The target was a copper chaperone from Acetobacteraceae, with the sequence: MMRFTIENMNCGGCAKGVTATVKAADPSAEIEVQLDRKEITVSGGRTDSDALRGALQAAGWKAETAPA

The starting antibody Fv, numbered sequentially along each chain, was: VH: QVQLVQSGAEVKKPGSSVKVSCKASGYTSTRALVSWVRQAPGQGLEYLGIIFLATLYANYNEKFKGRVTITADKSTSTAYMELSSLRSEDTAVYYCARLEFSSSRSGIEPEVWGQGTMVTVSS VL: DVVMTQSPLSLPVTLGQPASISCRSSQSDDDDYPRPNFYWFQQRPGQSPRRLIYKGSNRDSGVPDRFSGSGSGTDFTLKISRVEAEDVGVYYCMQGILLIQTFGQGTKLEIK

All structures and binding effects described here were predicted by computation, and none was measured experimentally.

The first mutant, VH F52->I, ranked worse than the starting design. In CDR-H2, the phenylalanine had rested against the helical target residues A25 and A55. The isoleucine mutant could not be placed reliably, but a plausible inference was that these small alanines were better covered by a broad ring.

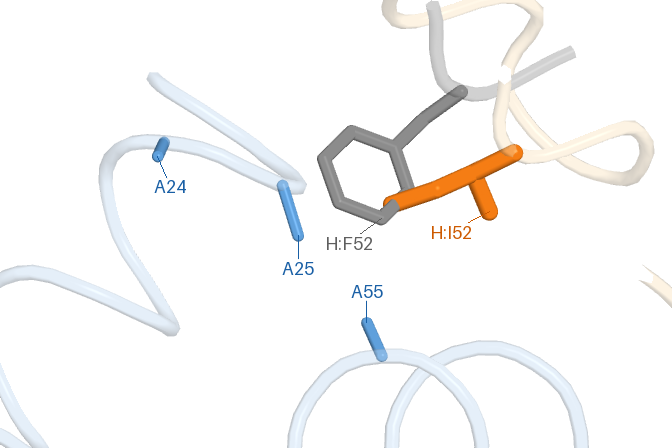
VH F52->I, with the old side chain in gray, the new one in orange and target A24, A25 and A55 in blue. Dashes in these pictures mark polar contacts in a single prediction; the text goes by what most predictions agree on, which may be fewer bonds.

VH T55->M, also in CDR-H2, was disfavored by the calculation. Threonine had hydrogen-bonded to the backbone of target A25 and, through its own backbone, to target R46. Methionine kept the contact with target D26 and lay against R46 and T47, but this packing apparently did not repay the lost hydrogen bonds.

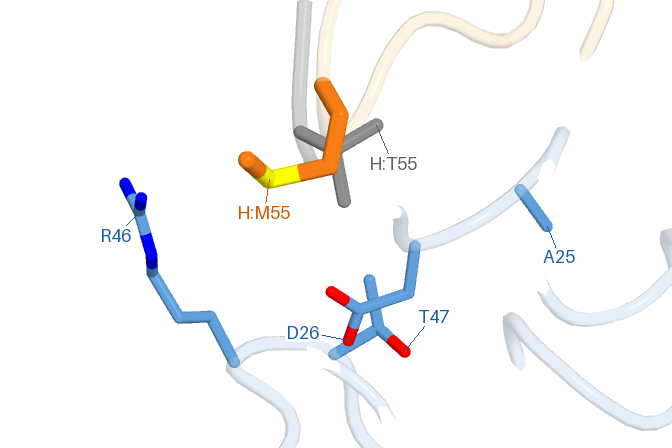
VH T55->M beside target A25, D26, R46 and T47.

Predicted affinity was lower for VH R31->F in CDR-H1. Arginine had formed salt bridges with target D48 and D50 and had leaned on A51. No dependable structure emerged for the mutant, although an uncharged ring would be a poor partner for this acidic patch.

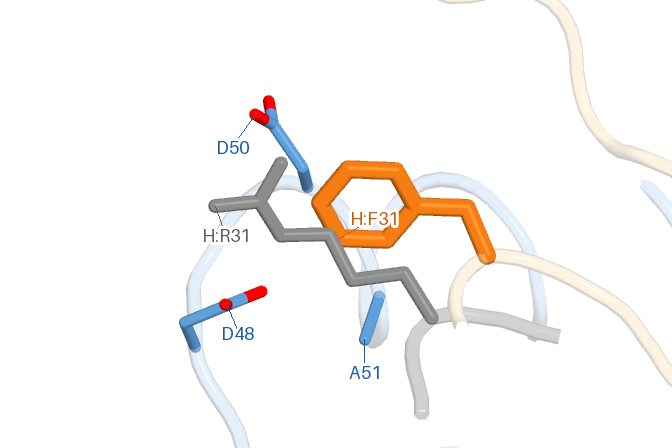
VH R31->F with target D48, D50 and A51.

The swap VH F52->L ranked far worse than the starting design. Its binding mode was uncertain, so the fate of the packing against target A25 and A55 was unknown. Together with the isoleucine result, it suggested that hydrophobicity alone could not replace the flat aromatic surface.

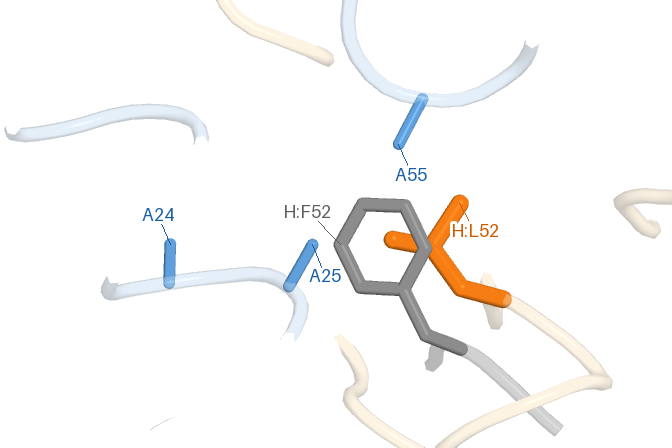
VH F52->L near target A24, A25 and A55.

VH E109->Q, in CDR-H3, was expected to enhance affinity, and this mutant became the current lead. Glutamate had only grazed target Q57, whereas glutamine hydrogen-bonded to that residue and to the backbone of target G54. An amide can donate hydrogen bonds where a carboxylate can only accept them, which probably explained its better fit to this helix.

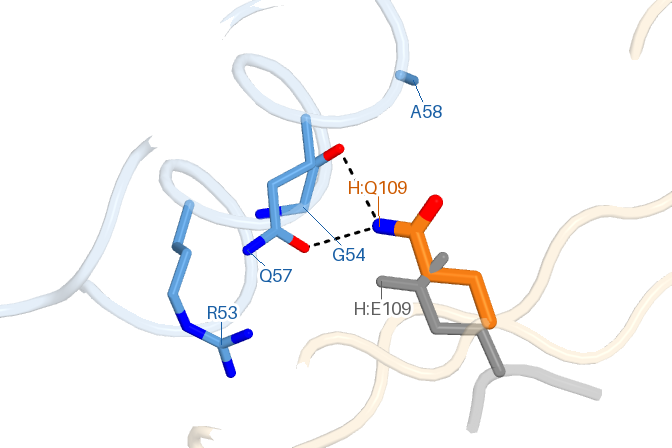
VH E109->Q alongside target R53, G54, Q57 and A58.

On this background, VL D32->Y in CDR-L1 was predicted to be severely damaging. The aspartate made only marginal contact with target G13 in the current lead, and the mutant had no reliable pose. Added bulk or lost charge may have mattered, but the contacts did not explain so large an effect.

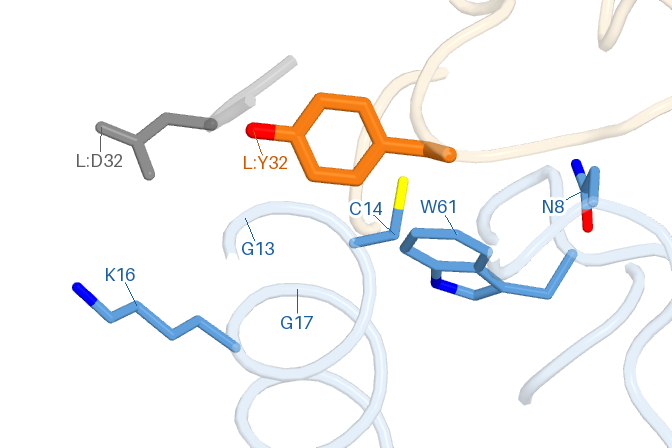
VL D32->Y laid onto the earlier design's pose, with target G13, C14, K16 and W61 among the residues drawn.

VH F52->L was then tried in the presence of VH Q109, and its predicted affinity was much lower. The ring had still covered target A25 and A55, and the leucine mutant again could not be positioned with confidence. The new hydrogen bonds from CDR-H3 did not appear to relax the need for phenylalanine.

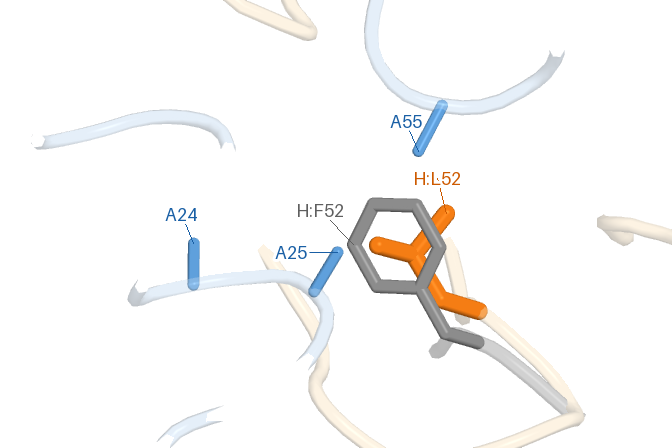
VH F52->L shown with target A24, A25 and A55.

The calculation strongly disfavored VH T55->Y. In the current lead, threonine hydrogen-bonded to the backbone of target A25 and touched D26 in the adjoining target loop. The tyrosine complex was unresolved, but the results for both methionine and tyrosine pointed to a site suited to a small polar side chain.

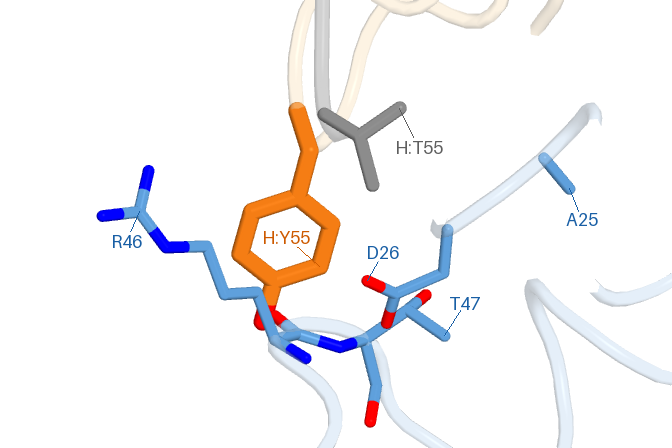
VH T55->Y superposed on the earlier design's pose, near target A25, D26, R46 and T47.

VL L99->I, in CDR-L3, was expected to reduce affinity. Leucine had packed against target A59, while isoleucine met target A24 instead. VH F101 and VL L98 both gained contact with target A58 while losing target A51 and G17, respectively, and VH T55 left target D26. Branching closer to the backbone may therefore have shifted the fit well beyond the swapped residue.

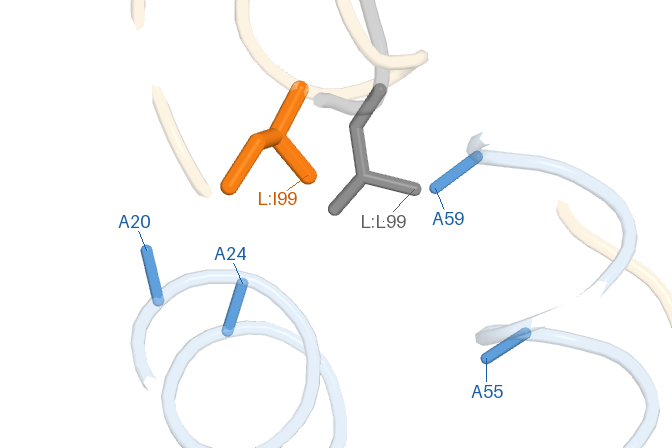
VL L99->I among target A20, A24, A55 and A59.

The CDR-L1 mutant VL P34->G ranked far worse than the current lead. Proline had lain against target W61, a common pairing of a rigid ring with an aromatic face. No trustworthy pose was obtained with glycine, which presumably both removed that surface and loosened the loop.

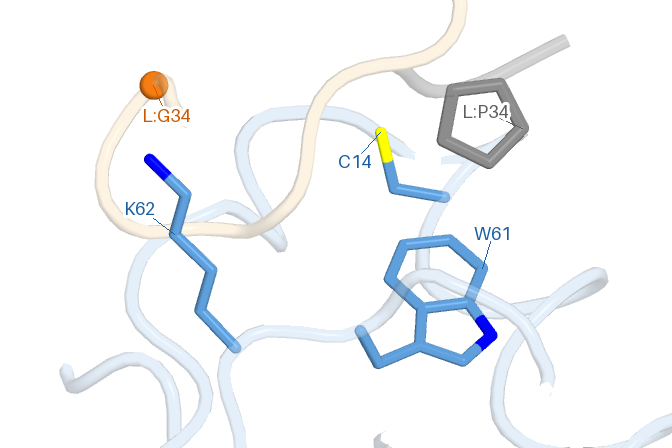
VL P34->G laid onto the earlier design's pose, with target C14, W61 and K62.

For VH N59->Y/VL D31->L, predicted affinity was markedly lower. VH N59 in CDR-H2 had just brushed target A24, as VL D31 in CDR-L1 had target C11 and C14. Both swaps put a larger, more hydrophobic residue at a lightly engaged position, but the mutant's structure was uncertain and the loss could not be assigned to either.

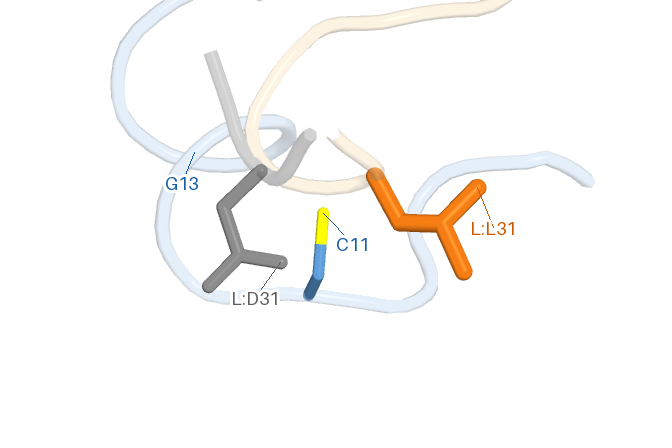
VL D31->L overlaid on the earlier design's pose, beside target C11 and G13.

VH R105->Y/VL G96->N was strongly favored by the calculation, and both swaps joined VH Q109 in the current lead. In CDR-L3, glycine had scarcely reached target A59 and G60, whereas asparagine hydrogen-bonded to the backbone of target A58. In CDR-H3, arginine had skimmed target E64, and tyrosine made no persistent contact. New packing also appeared between VH N59 and target A24, VL D32 and target G13, and VL P34 and target G60. The asparagine offered the more visible explanation, since carbonyls near the end of a helix often lack partners, but neither swap was tested alone.

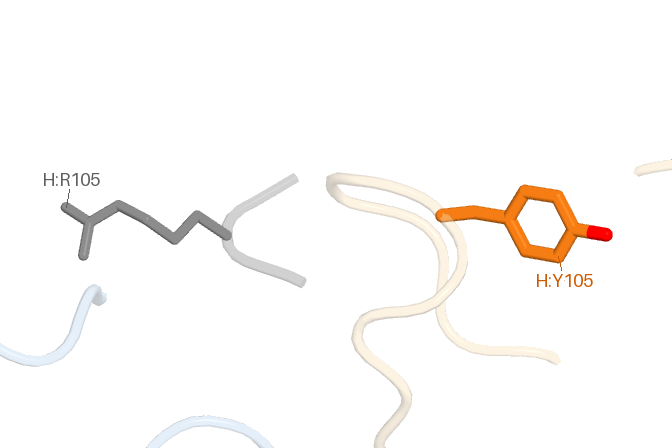
VH R105->Y, with the old binder laid onto the new pose and no target residue close enough to be drawn.

VL N96->I was expected to reduce affinity sharply. Isoleucine could not retain the hydrogen bond to target A58 and made only glancing contact with A58 and A59. Bonds from VH Q109 to the backbone of target G54 and from VL K55 to that of target Q57 also disappeared, as did VH F52 packing with target A24. This supported a role for the asparagine in seating the Fv.

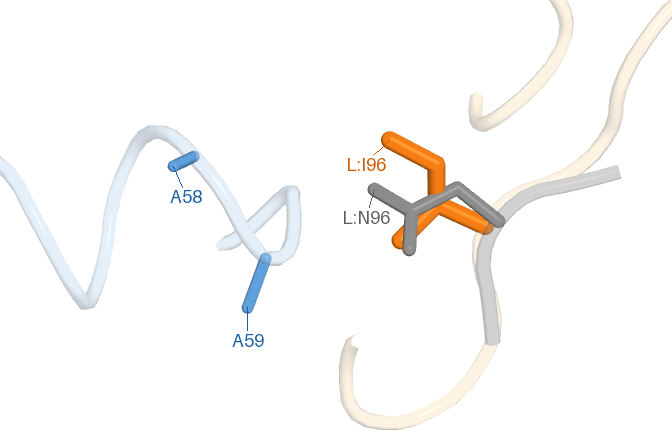
VL N96->I next to target A58 and A59.

The swap VL Y33->R in CDR-L1 was predicted to be highly damaging. Tyrosine had been in faint contact with target W61, and arginine was similarly loose against target C14. These contacts did not account for the result, although the ring may have helped to shape the loop.

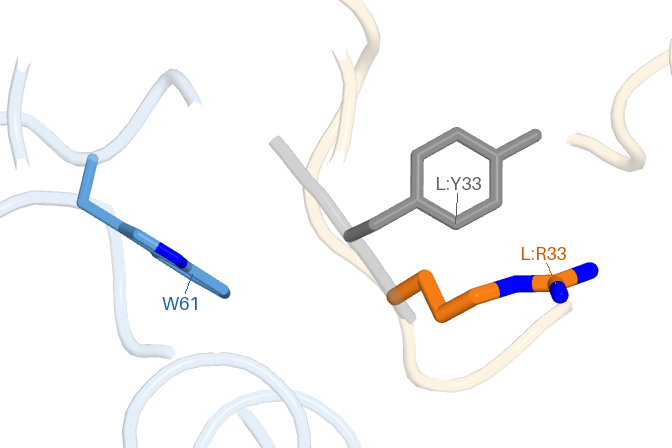
VL Y33->R with target W61.

Predicted affinity was higher with VL L99->F, which was carried into the current lead. Phenylalanine preserved the leucine's contacts with target A58 and A59 and extended to target T21 and A24. Elsewhere, VL D31 gained target C11 and VL L98 lost target G17. The ring seemed to bridge the small side chains of both helices in a way that neither leucine nor isoleucine had.

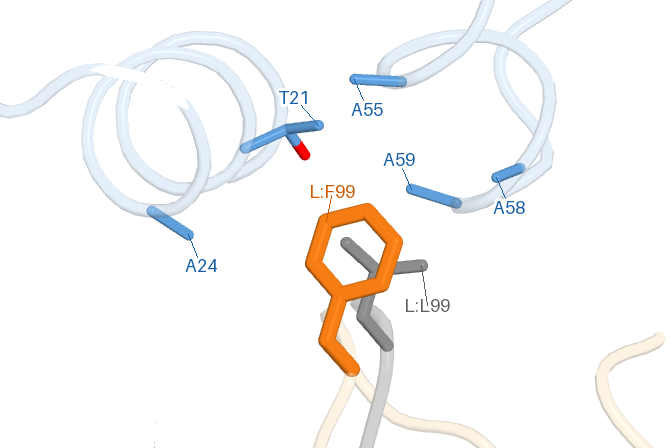
VL L99->F among target T21, A24, A55, A58 and A59.

The mutant VH R31->Y/VH Q109->S ranked worse. Tyrosine packed against target D48, D50 and A51 and hydrogen-bonded to D48, but the salt bridges were gone. Serine made no lasting contact, where glutamine had bonded to the backbone of target G54 and A58 and packed against Q57 and A58. Lost charge and lost reach were both plausible causes, and their shares could not be separated.

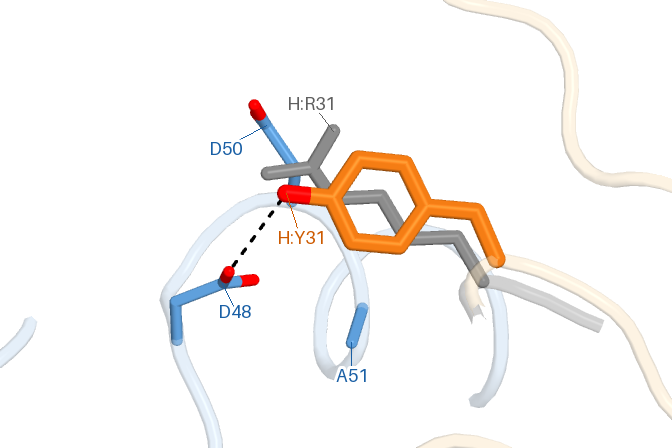
VH R31->Y facing target D48, D50 and A51.

VH F52->I/VL F99->Y was heavily disfavored by the calculation. Of target A24, A25 and A55, all covered by VH F52, isoleucine retained only A25. VL Y99 gained a hydrogen bond to the backbone of target A55 but gave up target A24, and the salt bridge from VH R31 to target D50 was also lost. The isoleucine had been unfavorable alone and probably contributed, while the tyrosine's own effect remained unknown.

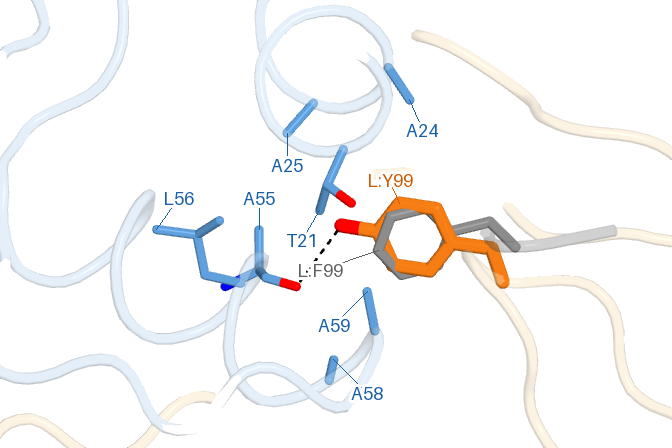
VL F99->Y with target residues including T21, A24, A55, A58 and A59.

VH F101->H, in CDR-H3, was predicted to be tolerated, ranking about level with the current lead, which was retained. Phenylalanine had covered target A51, G54 and A55, whereas histidine packed against and hydrogen-bonded to target D50. The backbones of VH S102 and Y105 also gained bonds to target R53 and Q57, respectively. These polar contacts apparently offset the lost nonpolar packing.

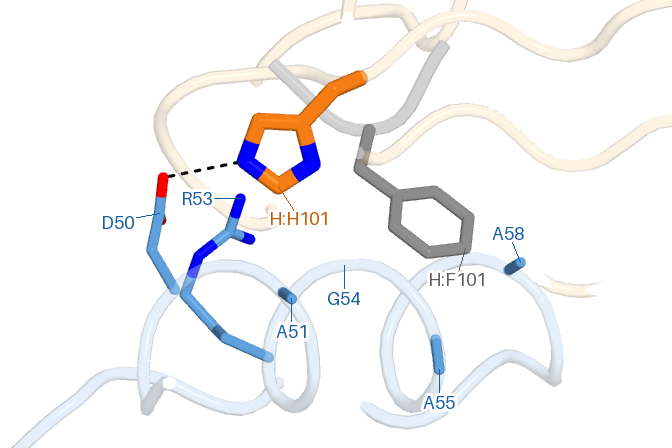
VH F101->H near target D50, A51, R53, G54, A55 and A58.

The best design overall carried VH R105->Y/VH E109->Q/VL G96->N/VL L99->F. It ranked far better than the starting design, and its interface was predicted with confidence. Its sequence was: VH: QVQLVQSGAEVKKPGSSVKVSCKASGYTSTRALVSWVRQAPGQGLEYLGIIFLATLYANYNEKFKGRVTITADKSTSTAYMELSSLRSEDTAVYYCARLEFSSSYSGIQPEVWGQGTMVTVSS VL: DVVMTQSPLSLPVTLGQPASISCRSSQSDDDDYPRPNFYWFQQRPGQSPRRLIYKGSNRDSGVPDRFSGSGSGTDFTLKISRVEAEDVGVYYCMQNILFIQTFGQGTKLEIK

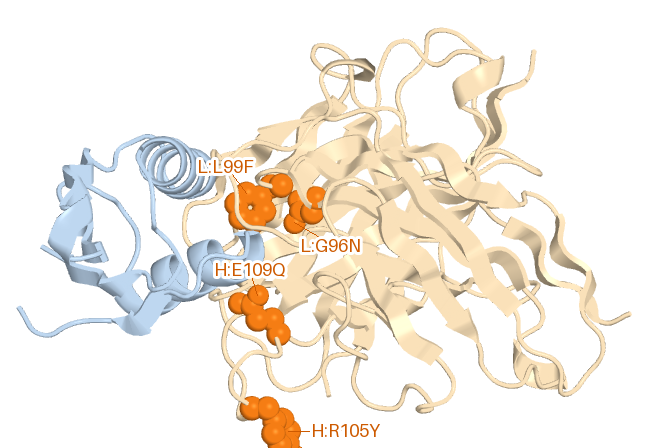
The whole final complex, with the target in pale blue, the binder in pale orange and the side chains that differ from the start as orange spheres.

Taken together, the predictions favored a binder that covered the target's alanine-rich helices with aromatic rings. Phenylalanine was preferred at VH 52, over target A24, A25 and A55, and at VL 99, over target T21, A24, A58 and A59. Leucine and isoleucine were poorer at both positions, while VH 101 accepted either phenylalanine or histidine. The calculation also favored amides able to reach the target backbone, namely glutamine at VH 109 and asparagine at VL 96. The latter was introduced together with VH Y105, whose own contribution was not established.

Around this core, the predictions favored arginine at VH 31 opposite target D48 and D50, a small polar threonine at VH 55 beside target A25 and D26, and proline at VL 34 against target W61. They argued against enlarging VH 55, removing the charge at VH 31 or making VL 96 hydrophobic. They also advised caution in CDR-L1, where every mutant tried ranked far worse, even when the original residue hardly met the target.